This nanobody covers a patch near the C-terminal end of its target, the divalent-cation tolerance protein CutA from Beijerinckiaceae. A helix offers a mostly greasy face with an acidic residue in it, and the loops around it carry basic side chains, so the surface asks for both hydrophobic cover and negative charge. Everything here, structures and outcomes alike, is computed rather than measured: the effects described are likely, but they remain unverified predictions from a structural model.

The target sequence, which may be one domain of the protein: MPTPFALVMTTCGDEANASLIATRLVEKRLAACVQMFQIASVYRWEGAVQRANEWMLLCKIRASDYAMVEAAIRAEHTYSNPEIIEIGIEKGAQAYLDWLLIVTKGA

The starting nanobody: DVQLQESGGGLVQAGGSLRLSCAASGSTSSIEAMGWWRQAPGKEREFVARIFNDGDIALADSVKGRFTISIDSAENTLALQMNRLKPEDTAVYYCFALASKLYWGQGTQVTVSS

Structure prediction before any mutation:
């Protein structure tokens, strides 16, 4: 049975934007935590294969808050068409899931 | 370590009220949030309410408008005022505290009769 929680992934062009988004989500209690790490991206854009170093954010949220999370990310994101996707959390350690629920507010 | 002691449970008629209390002792300066979960027989645990030390409150939809959560920071005592009780509110109510980890009380029985 899936949990009521989800992982939202979004990718930023620099650490400053990643940090701002992460801080906003946690301050608003929309995300319990946000993990950030550097990635190398390969993608097709403007007719060619492109390469970039970017920052990945993994946001632990209540699945029911996705629309608010997406809106909060878009409000601070510097990309015009940012990657913002949700992956349902199928299972987790119960103590950790309890913590997720406690530290988030819910819409 | 944090120790939690619940009180105030009991039997009440539908439409009635109860006030639950939870006293925290031990390493209480590290507590960031306190709250209540409940578990009815044969059901999974259900979040009820929690309050952060900055006053931010969350309540489950099933209890909004009927339950009020508060904390007396001088005594480290959490309260849950439960009004307009329904038979569906019958459960063991557990106090919790979020500190270095999640601490739980032993639970107090609330029974709402029709």
């Amino acid at each position: 049975m899936p949990t009521p929680f989800a992982l939202v992934m979004t990718t930023c062009g620099d650490e400053a934007n990643a940090s701002l988004i992460a801080t906003r989500l946690v301050e608003k209690r929309l995300a319990a935590c946000v993990q950030m790490f550097q990635i190398a991206s390969v993608y097709r854009w403007e007719g060619a294969v492109q390469r970039a170093n970017e920052w990945m954010l993994l946001c632990k949220i209540r699945a029911s808050d996705y629309a608010m999370v997406e809106a909060a990310i878009r409000a601070e994101h510097t990309y015009s068409n940012p990657e913002i996707i949700e992956i349902g959390i199928e299972k987790g350690a119960q103590a950790y899931l309890d913590w997720l629920l406690i530290v988030t507010k819910g819409a | 370590d944090v120790q939690l002691q619940e009180s105030g449970g009991g039997l009440v008629q539908a439409g009635g009220s109860l006030r639950l209390s939870c006293a925290a002792s031990g390493s209480t300066s590290s507590i960031e949030a306190m709250g209540w979960w409940r578990q009815a027989p044969g059901k999974e645990r259900e979040f009820v309410a929690r309050i952060f030390n900055d006053g931010d409150i969350a309540l489950a939809d099933s209890v909004k408008g009927r339950f009020t959560i508060s904390i007396d920071s001088a005594e480290n005592t959490l309260a849950l005022q439960m009004n307009r009780l329904k038979p569906e509110d019958t459960a063991v109510y557990y106090c919790f505290a979020l500190a270095s980890k999640l601490y739980w009380g032993q639970g107090t029985q609330v029974t709402v009769s029709s």

Residue numbers count straight along each chain, so the nanobody's do not follow a standard antibody scheme.

In the starting model, the binder's framework residues Trp37 and Phe47 lie against the target helix at Leu101, with Trp37 also touching Asp98. From CDR3, Phe96 and Leu102 cover the target's Ile102, and Leu98 covers its Trp99. In CDR2, Arg50 hydrogen-bonds through its side chain to the target backbone at Ile102 and Thr104, Phe52 rests on Arg29 and Val103, and Asp54 and Asp56 form salt bridges with Arg29, Asp56 also pairing with Lys105. This is the first template.

The first round tests Ala58→Glu, in CDR2. Flag on this mutation: possible affinity gain, a plain one by prediction. Ala58 makes only slight contact with the target's Lys105, whereas Glu58 forms a salt bridge with its Arg62. The likely reason is charge: an acid now faces a basic surface that the small alanine leaves unused. Glu58 joins the template.

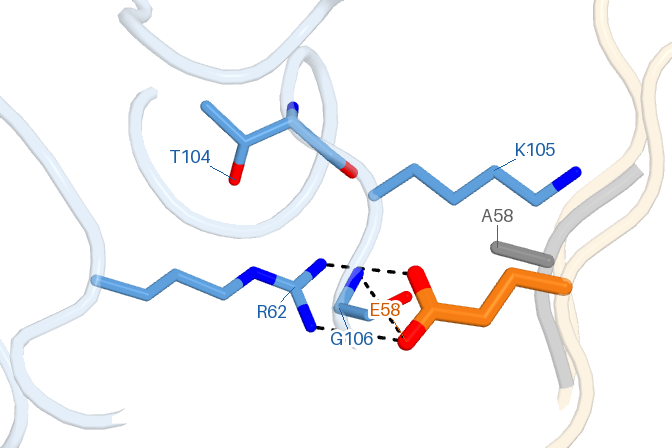
Ala58→Glu, with the old side chain in gray, the new one in orange and the target's Arg62, Thr104, Lys105 and Gly106 in blue. Throughout, dashed lines are the polar contacts of just the one model drawn; the text counts only contacts that most of the models share.

Next comes Leu102→Ile, in CDR3. The variant's predicted grip on the target is clearly tighter than before. Leu102 covers only the target's Ile102; the binder's new Ile102 touches that residue and also Asp98 and Trp99. The side chain stays greasy and the same size, so the gain probably comes from the better fit of its branched shape. The template now carries Glu58 and Ile102.

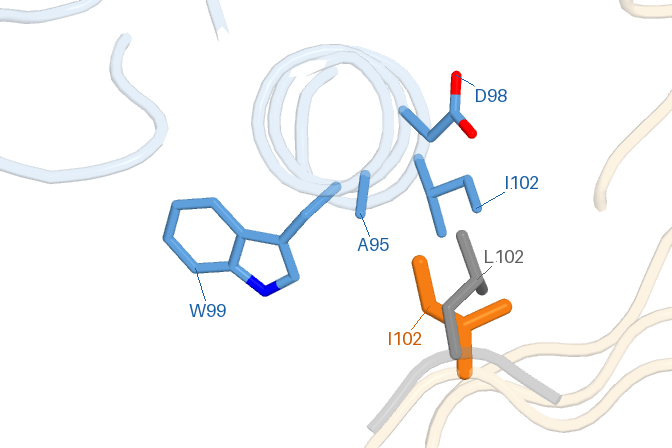
Leu102→Ile beside the target's Ala95, Asp98, Trp99 and Ile102.

The following round makes Phe52→Asn, in CDR2. Effect on affinity, as modeled: strongly detrimental. Phe52 lies over the target's Arg29 and Val103, while Asn52 does little more than brush Lys105. Asp54 and Asp56 both lose their salt bridges with Arg29, although Asp54 picks up Lys105 and the binder's Glu32 picks up Arg29. A short polar side chain probably cannot replace the lost hydrophobic cover. Phe52 stays.

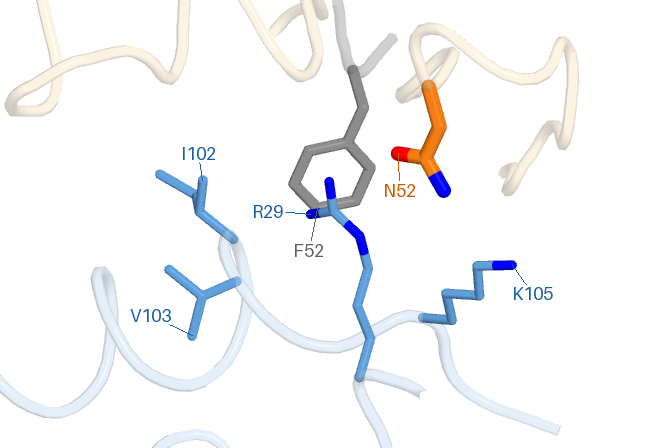
Phe52→Asn, shown with the target's Arg29, Ile102, Val103 and Lys105.

Arg50→Ile, also in CDR2, is the next mutation. Modeling suggests that, upon this change, the binder loses much of its affinity for the target. Arg50 hydrogen-bonds to the target backbone at Ile102 and Thr104 and lies against the Ile102 side chain, despite sitting near the like-charged Arg62. With Ile50 the model does not settle on a trustworthy placement, so no new contacts can be read. Isoleucine cannot make those side-chain hydrogen bonds, which is the probable cost. The template keeps Arg50.

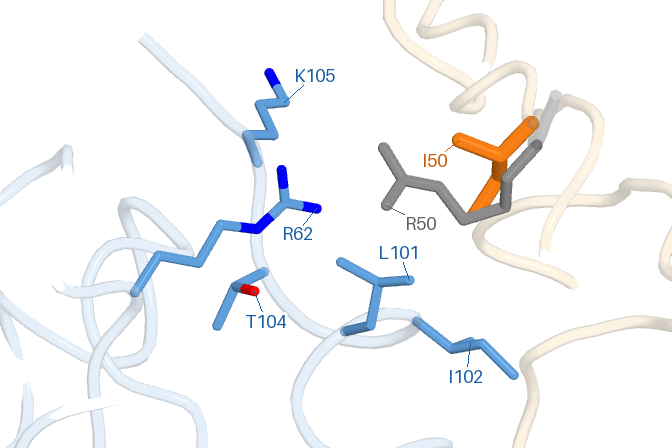
Arg50→Ile and the surrounding target residues Arg62, Leu101, Ile102, Thr104 and Lys105.

Another round returns to position 58 with Glu58→Ile. The variant shows much poorer predicted binding. Glu58's salt bridge with the target's Arg62 gives way to hydrophobic contact with Arg62 and Leu101, and the whole binder shifts. Trp37 leaves Leu101, Arg45 loses a salt bridge with Asp98, and Asp54 exchanges Arg29 for Lys105. A greasy side chain cannot answer the charge of Arg62, which probably matters more than the added packing. Glu58 is retained.

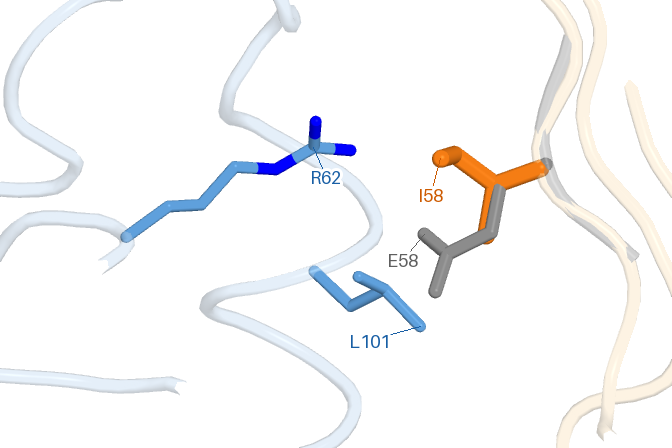
Glu58→Ile near the target's Arg62 and Leu101, with the old binder laid onto the new pose.

Position 58 is tested again, now with Glu58→Gln. Should this mutation be made, recognition of the target is expected to deteriorate plainly. Gln58 still reaches Arg62, but through a hydrogen bond instead of a salt bridge. Elsewhere Asp56 loses its salt bridge with Arg29, and the binder's Ile102 loses Asp98. Glutamine is nearly the same size as glutamate, so the missing negative charge is the likely problem. The template is unchanged.

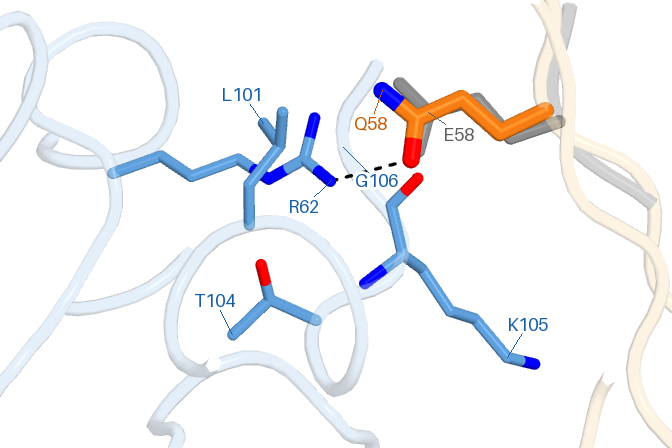
Glu58→Gln, drawn with the target's Arg62, Leu101, Thr104, Lys105 and Gly106.

Arg50→Asp follows, in CDR2. Flag on this mutation: possible affinity loss, a plain one by prediction. Arg50's hydrogen bonds to the target backbone and its contact with Ile102 disappear, and Asp50 holds no steady contact of its own. The binder shifts, losing the salt bridges from Arg45 to Asp98 and from Asp54 to Arg29. Aspartate removes the like charge near Arg62, but it is probably too short to do arginine's work. Arg50 stays in place.

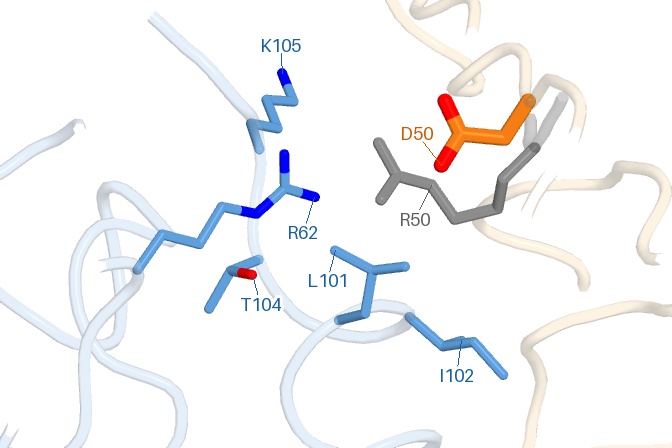
Arg50→Asp, with the target's Arg62, Leu101, Ile102, Thr104 and Lys105 drawn.

The next mutation is Leu98→Val, in CDR3. The variant's predicted grip on the target is looser than before, by a clear margin. In this template Leu98 lies against the target's Ile102; Val98 only grazes Ile102 and Val103. Asp56 also loses its contacts with Arg29 and Lys105. Valine is just as greasy but smaller, so it probably leaves the surface underfilled. Leu98 remains.

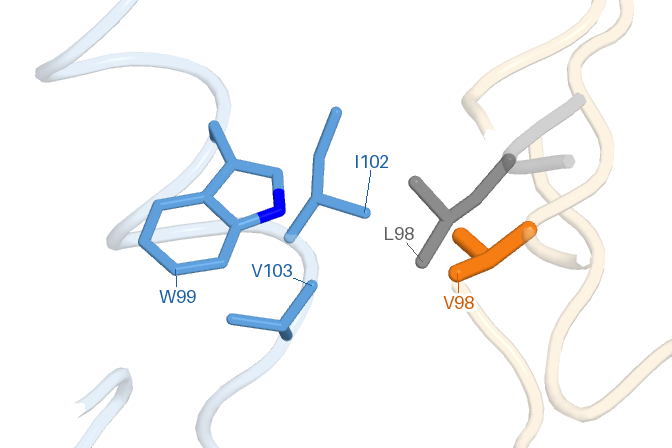
Leu98→Val next to the target's Trp99, Ile102 and Val103.

Phe52→Met brings position 52 back into play. Effect on affinity, as modeled: beneficial, and plainly so. Met52 keeps the contact with the target's Arg29 but gives up Val103. Nearby, the backbone of the binder's Ile57 gains a hydrogen bond to Lys105, and Glu58 now also touches Lys105. Methionine is long, flexible and greasy, which may let the loop settle better, though its own contacts do not account for the gain. The template becomes Glu58, Ile102 and Met52.

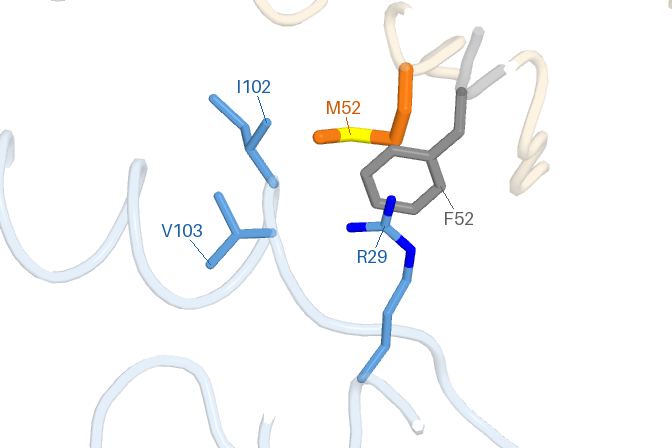
Phe52→Met, with the target's Arg29, Ile102 and Val103.

On this template, the next round makes Arg50→Met. Modeling suggests that, upon this mutation, the binder loses much of its affinity for the target. Met50 still covers the target's Ile102, but Arg50's hydrogen bonds to the backbone at Ile102 and Thr104 are gone. Asp54 and Asp56 also lose their salt bridges with Arg29. Since the greasy contact survives, the loss of arginine's polar reach is the likelier cause. Arg50 is kept.

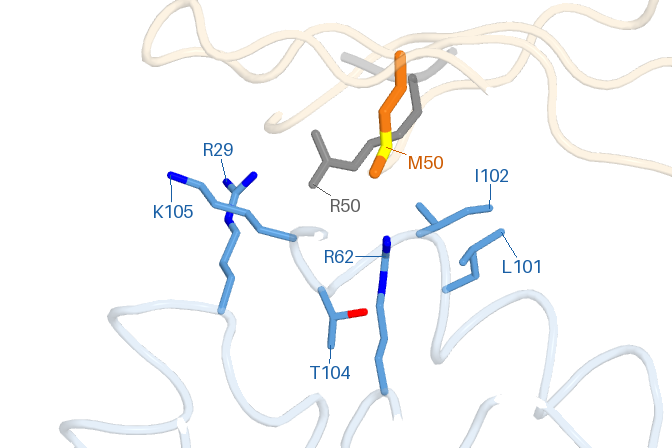
Arg50→Met among the target's Arg29, Arg62, Leu101, Ile102, Thr104 and Lys105.

Leu98→Arg is tried next, in CDR3. The variant shows much poorer predicted binding. Leu98 now rests on the target's Trp99; with Arg98 the model offers no placement firm enough to interpret. A probable reason is that a charged side chain suits this greasy spot badly. The template stays as it is.

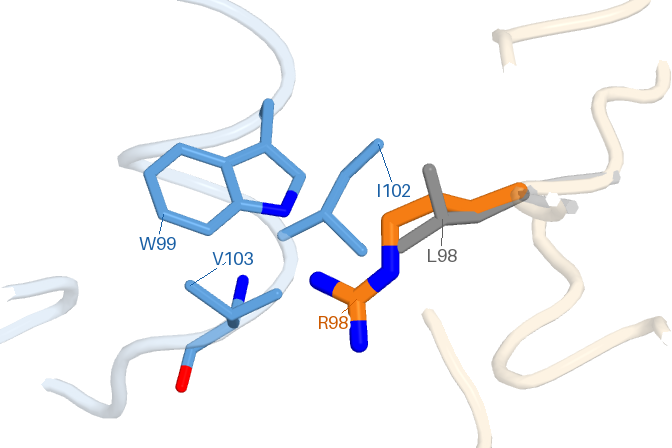
Leu98→Arg, laid onto the earlier design's pose, with the target's Trp99, Ile102 and Val103.

Asp56→Trp moves attention to the acidic part of CDR2. Should this mutation be made, recognition of the target is expected to deteriorate badly. Asp56 bridges to both Arg29 and Lys105. Trp56 stays on Lys105, touching its side chain and hydrogen-bonding to its backbone, but it has no charge to offer either residue. Asp54's salt bridge with Arg29 goes as well. The lost negative charge probably outweighs the larger surface. Asp56 stays.

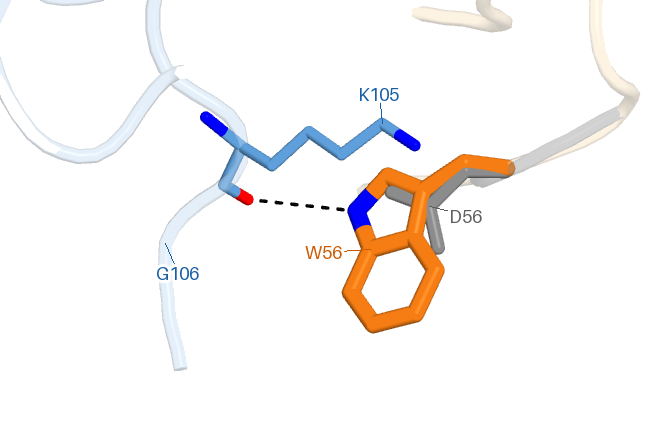
Asp56→Trp beside the target's Lys105 and Gly106, with the old binder laid onto the new pose.

A further round makes Met52→Glu. Flag on this mutation: possible affinity loss, plain in the prediction. Glu52 forms a salt bridge with the target's Arg29 and touches Lys105, which looks favorable in isolation. Yet the binder shifts, and Asp54 and Asp56 both lose their own salt bridges with Arg29. The new acid probably competes for an arginine that is already served. Met52 is retained.

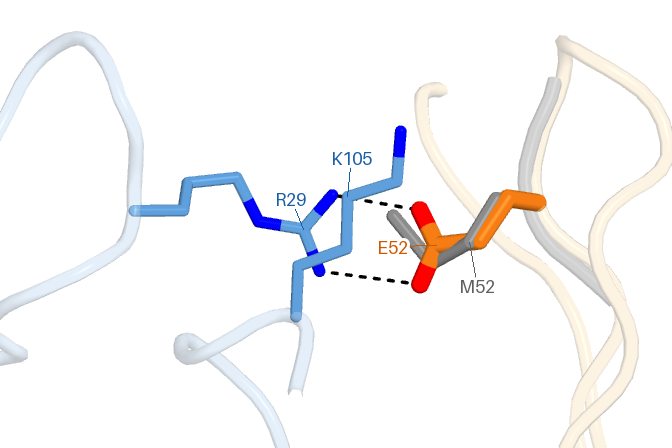
Met52→Glu with the target's Arg29 and Lys105, the old binder laid onto the new pose.

Asp54→Ile is the next change in CDR2. The variant's predicted grip on the target is far looser than before. Asp54 holds Arg29 through a salt bridge, and Ile54 scarcely meets it. The hydrogen bond from Ile57's backbone to Lys105 and Glu58's contact with Lys105 are also lost. Swapping an acid for a greasy side chain opposite an arginine probably explains much of the drop. Asp54 remains.

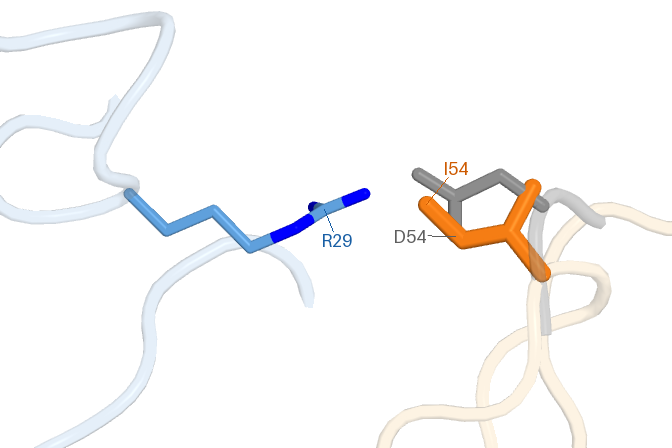
Asp54→Ile facing the target's Arg29.

The CDR3 mutation Leu98→Tyr comes next. Effect on affinity, as modeled: strongly detrimental. Locally this is surprising, because Tyr98 touches the target's Trp99, Ile102 and Val103 and adds a hydrogen bond to Trp99. Elsewhere, Asp56 loses its salt bridge with Arg29, and Ile57's backbone loses Lys105. The bulkier ring may disturb how CDR2 sits, but the contacts do not settle the matter. Leu98 stays.

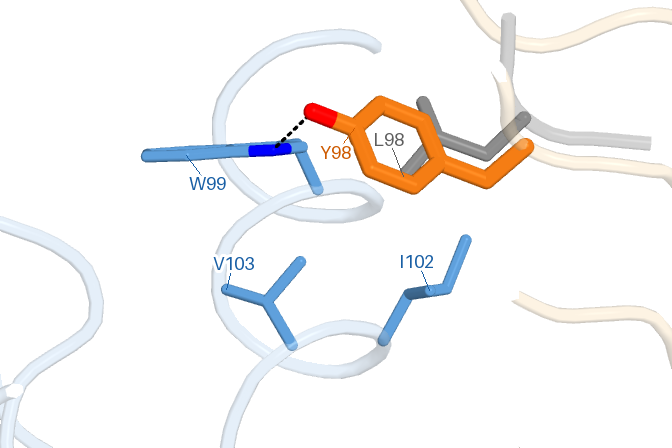
Leu98→Tyr with the target's Trp99, Ile102 and Val103.

Ile102→Trp is then tried in CDR3. Modeling suggests that, upon this mutation, the binder retains its affinity for the target, with no real change either way. Trp102 keeps the contacts with Asp98, Trp99 and the target's Ile102 and adds a hydrogen bond to the backbone of Ala95. The extra size seems to be accommodated without paying off. With no advantage predicted, the template keeps Ile102.

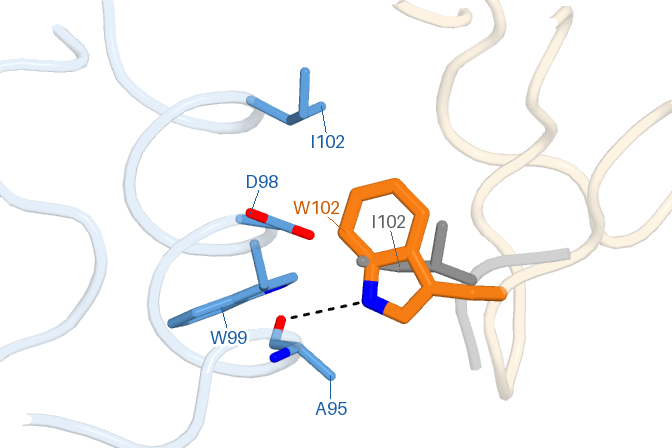
Ile102→Trp against the target's Ala95, Asp98, Trp99 and Ile102.

Asp56→His revisits position 56. The variant shows much poorer predicted binding. His56 still touches Lys105 but loses both salt bridges and the contact with Arg29. Asp54 also lets go of Arg29, and Arg45 loses Asp98. Histidine lacks aspartate's negative charge, the probable reason it fails to hold two basic residues. Asp56 stays.

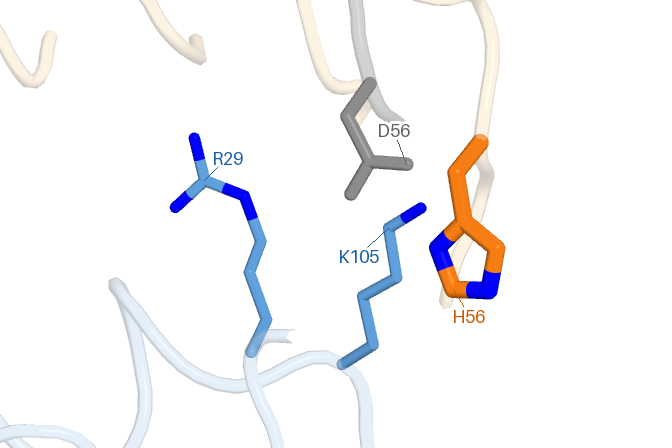
Asp56→His, with the target's Arg29 and Lys105.

The best design is therefore the start with Ala58→Glu, Leu102→Ile and Phe52→Met. It is predicted to bind far better than the start, through an interface modeled with moderate confidence.

The best design's sequence: DVQLQESGGGLVQAGGSLRLSCAASGSTSSIEAMGWWRQAPGKEREFVARIMNDGDIELADSVKGRFTISIDSAENTLALQMNRLKPEDTAVYYCFALASKIYWGQGTQVTVSS

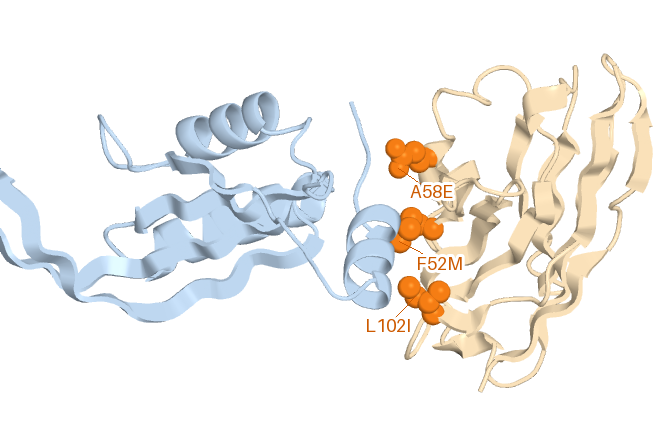
The whole complex, target in pale blue and nanobody in pale orange, with the side chains that differ from the start as orange spheres.

For this target, the predictions favor a binder that pairs an acidic CDR2 edge with a greasy, well-fitted CDR3. Asp54 and Asp56 should stay acidic to hold the target's Arg29, with Asp56 also reaching Lys105; every uncharged or aromatic replacement tried there is predicted to cost a great deal. Position 58 wants glutamate for Arg62, since neither a neutral look-alike nor a greasy side chain matches it.

Position 50 wants arginine, whose side chain reaches the target backbone at Ile102 and Thr104; isoleucine, aspartate and methionine all fall short. Position 52 favors a sizeable hydrophobic side chain, methionine over phenylalanine, though why methionine leads is unclear. Asparagine and glutamate do worse there, so more acid is not always better.

In CDR3, position 98 favors leucine: valine, arginine and tyrosine all weaken the predicted binding, tyrosine for reasons that stay uncertain. Position 102 favors isoleucine over leucine and tolerates tryptophan. Trp37, Arg45, Phe47 and Phe96 also touch the helix, but they are never varied here, so their importance is only suggested by their contacts. Above all, a new contact should be weighed against the neighbors it may displace.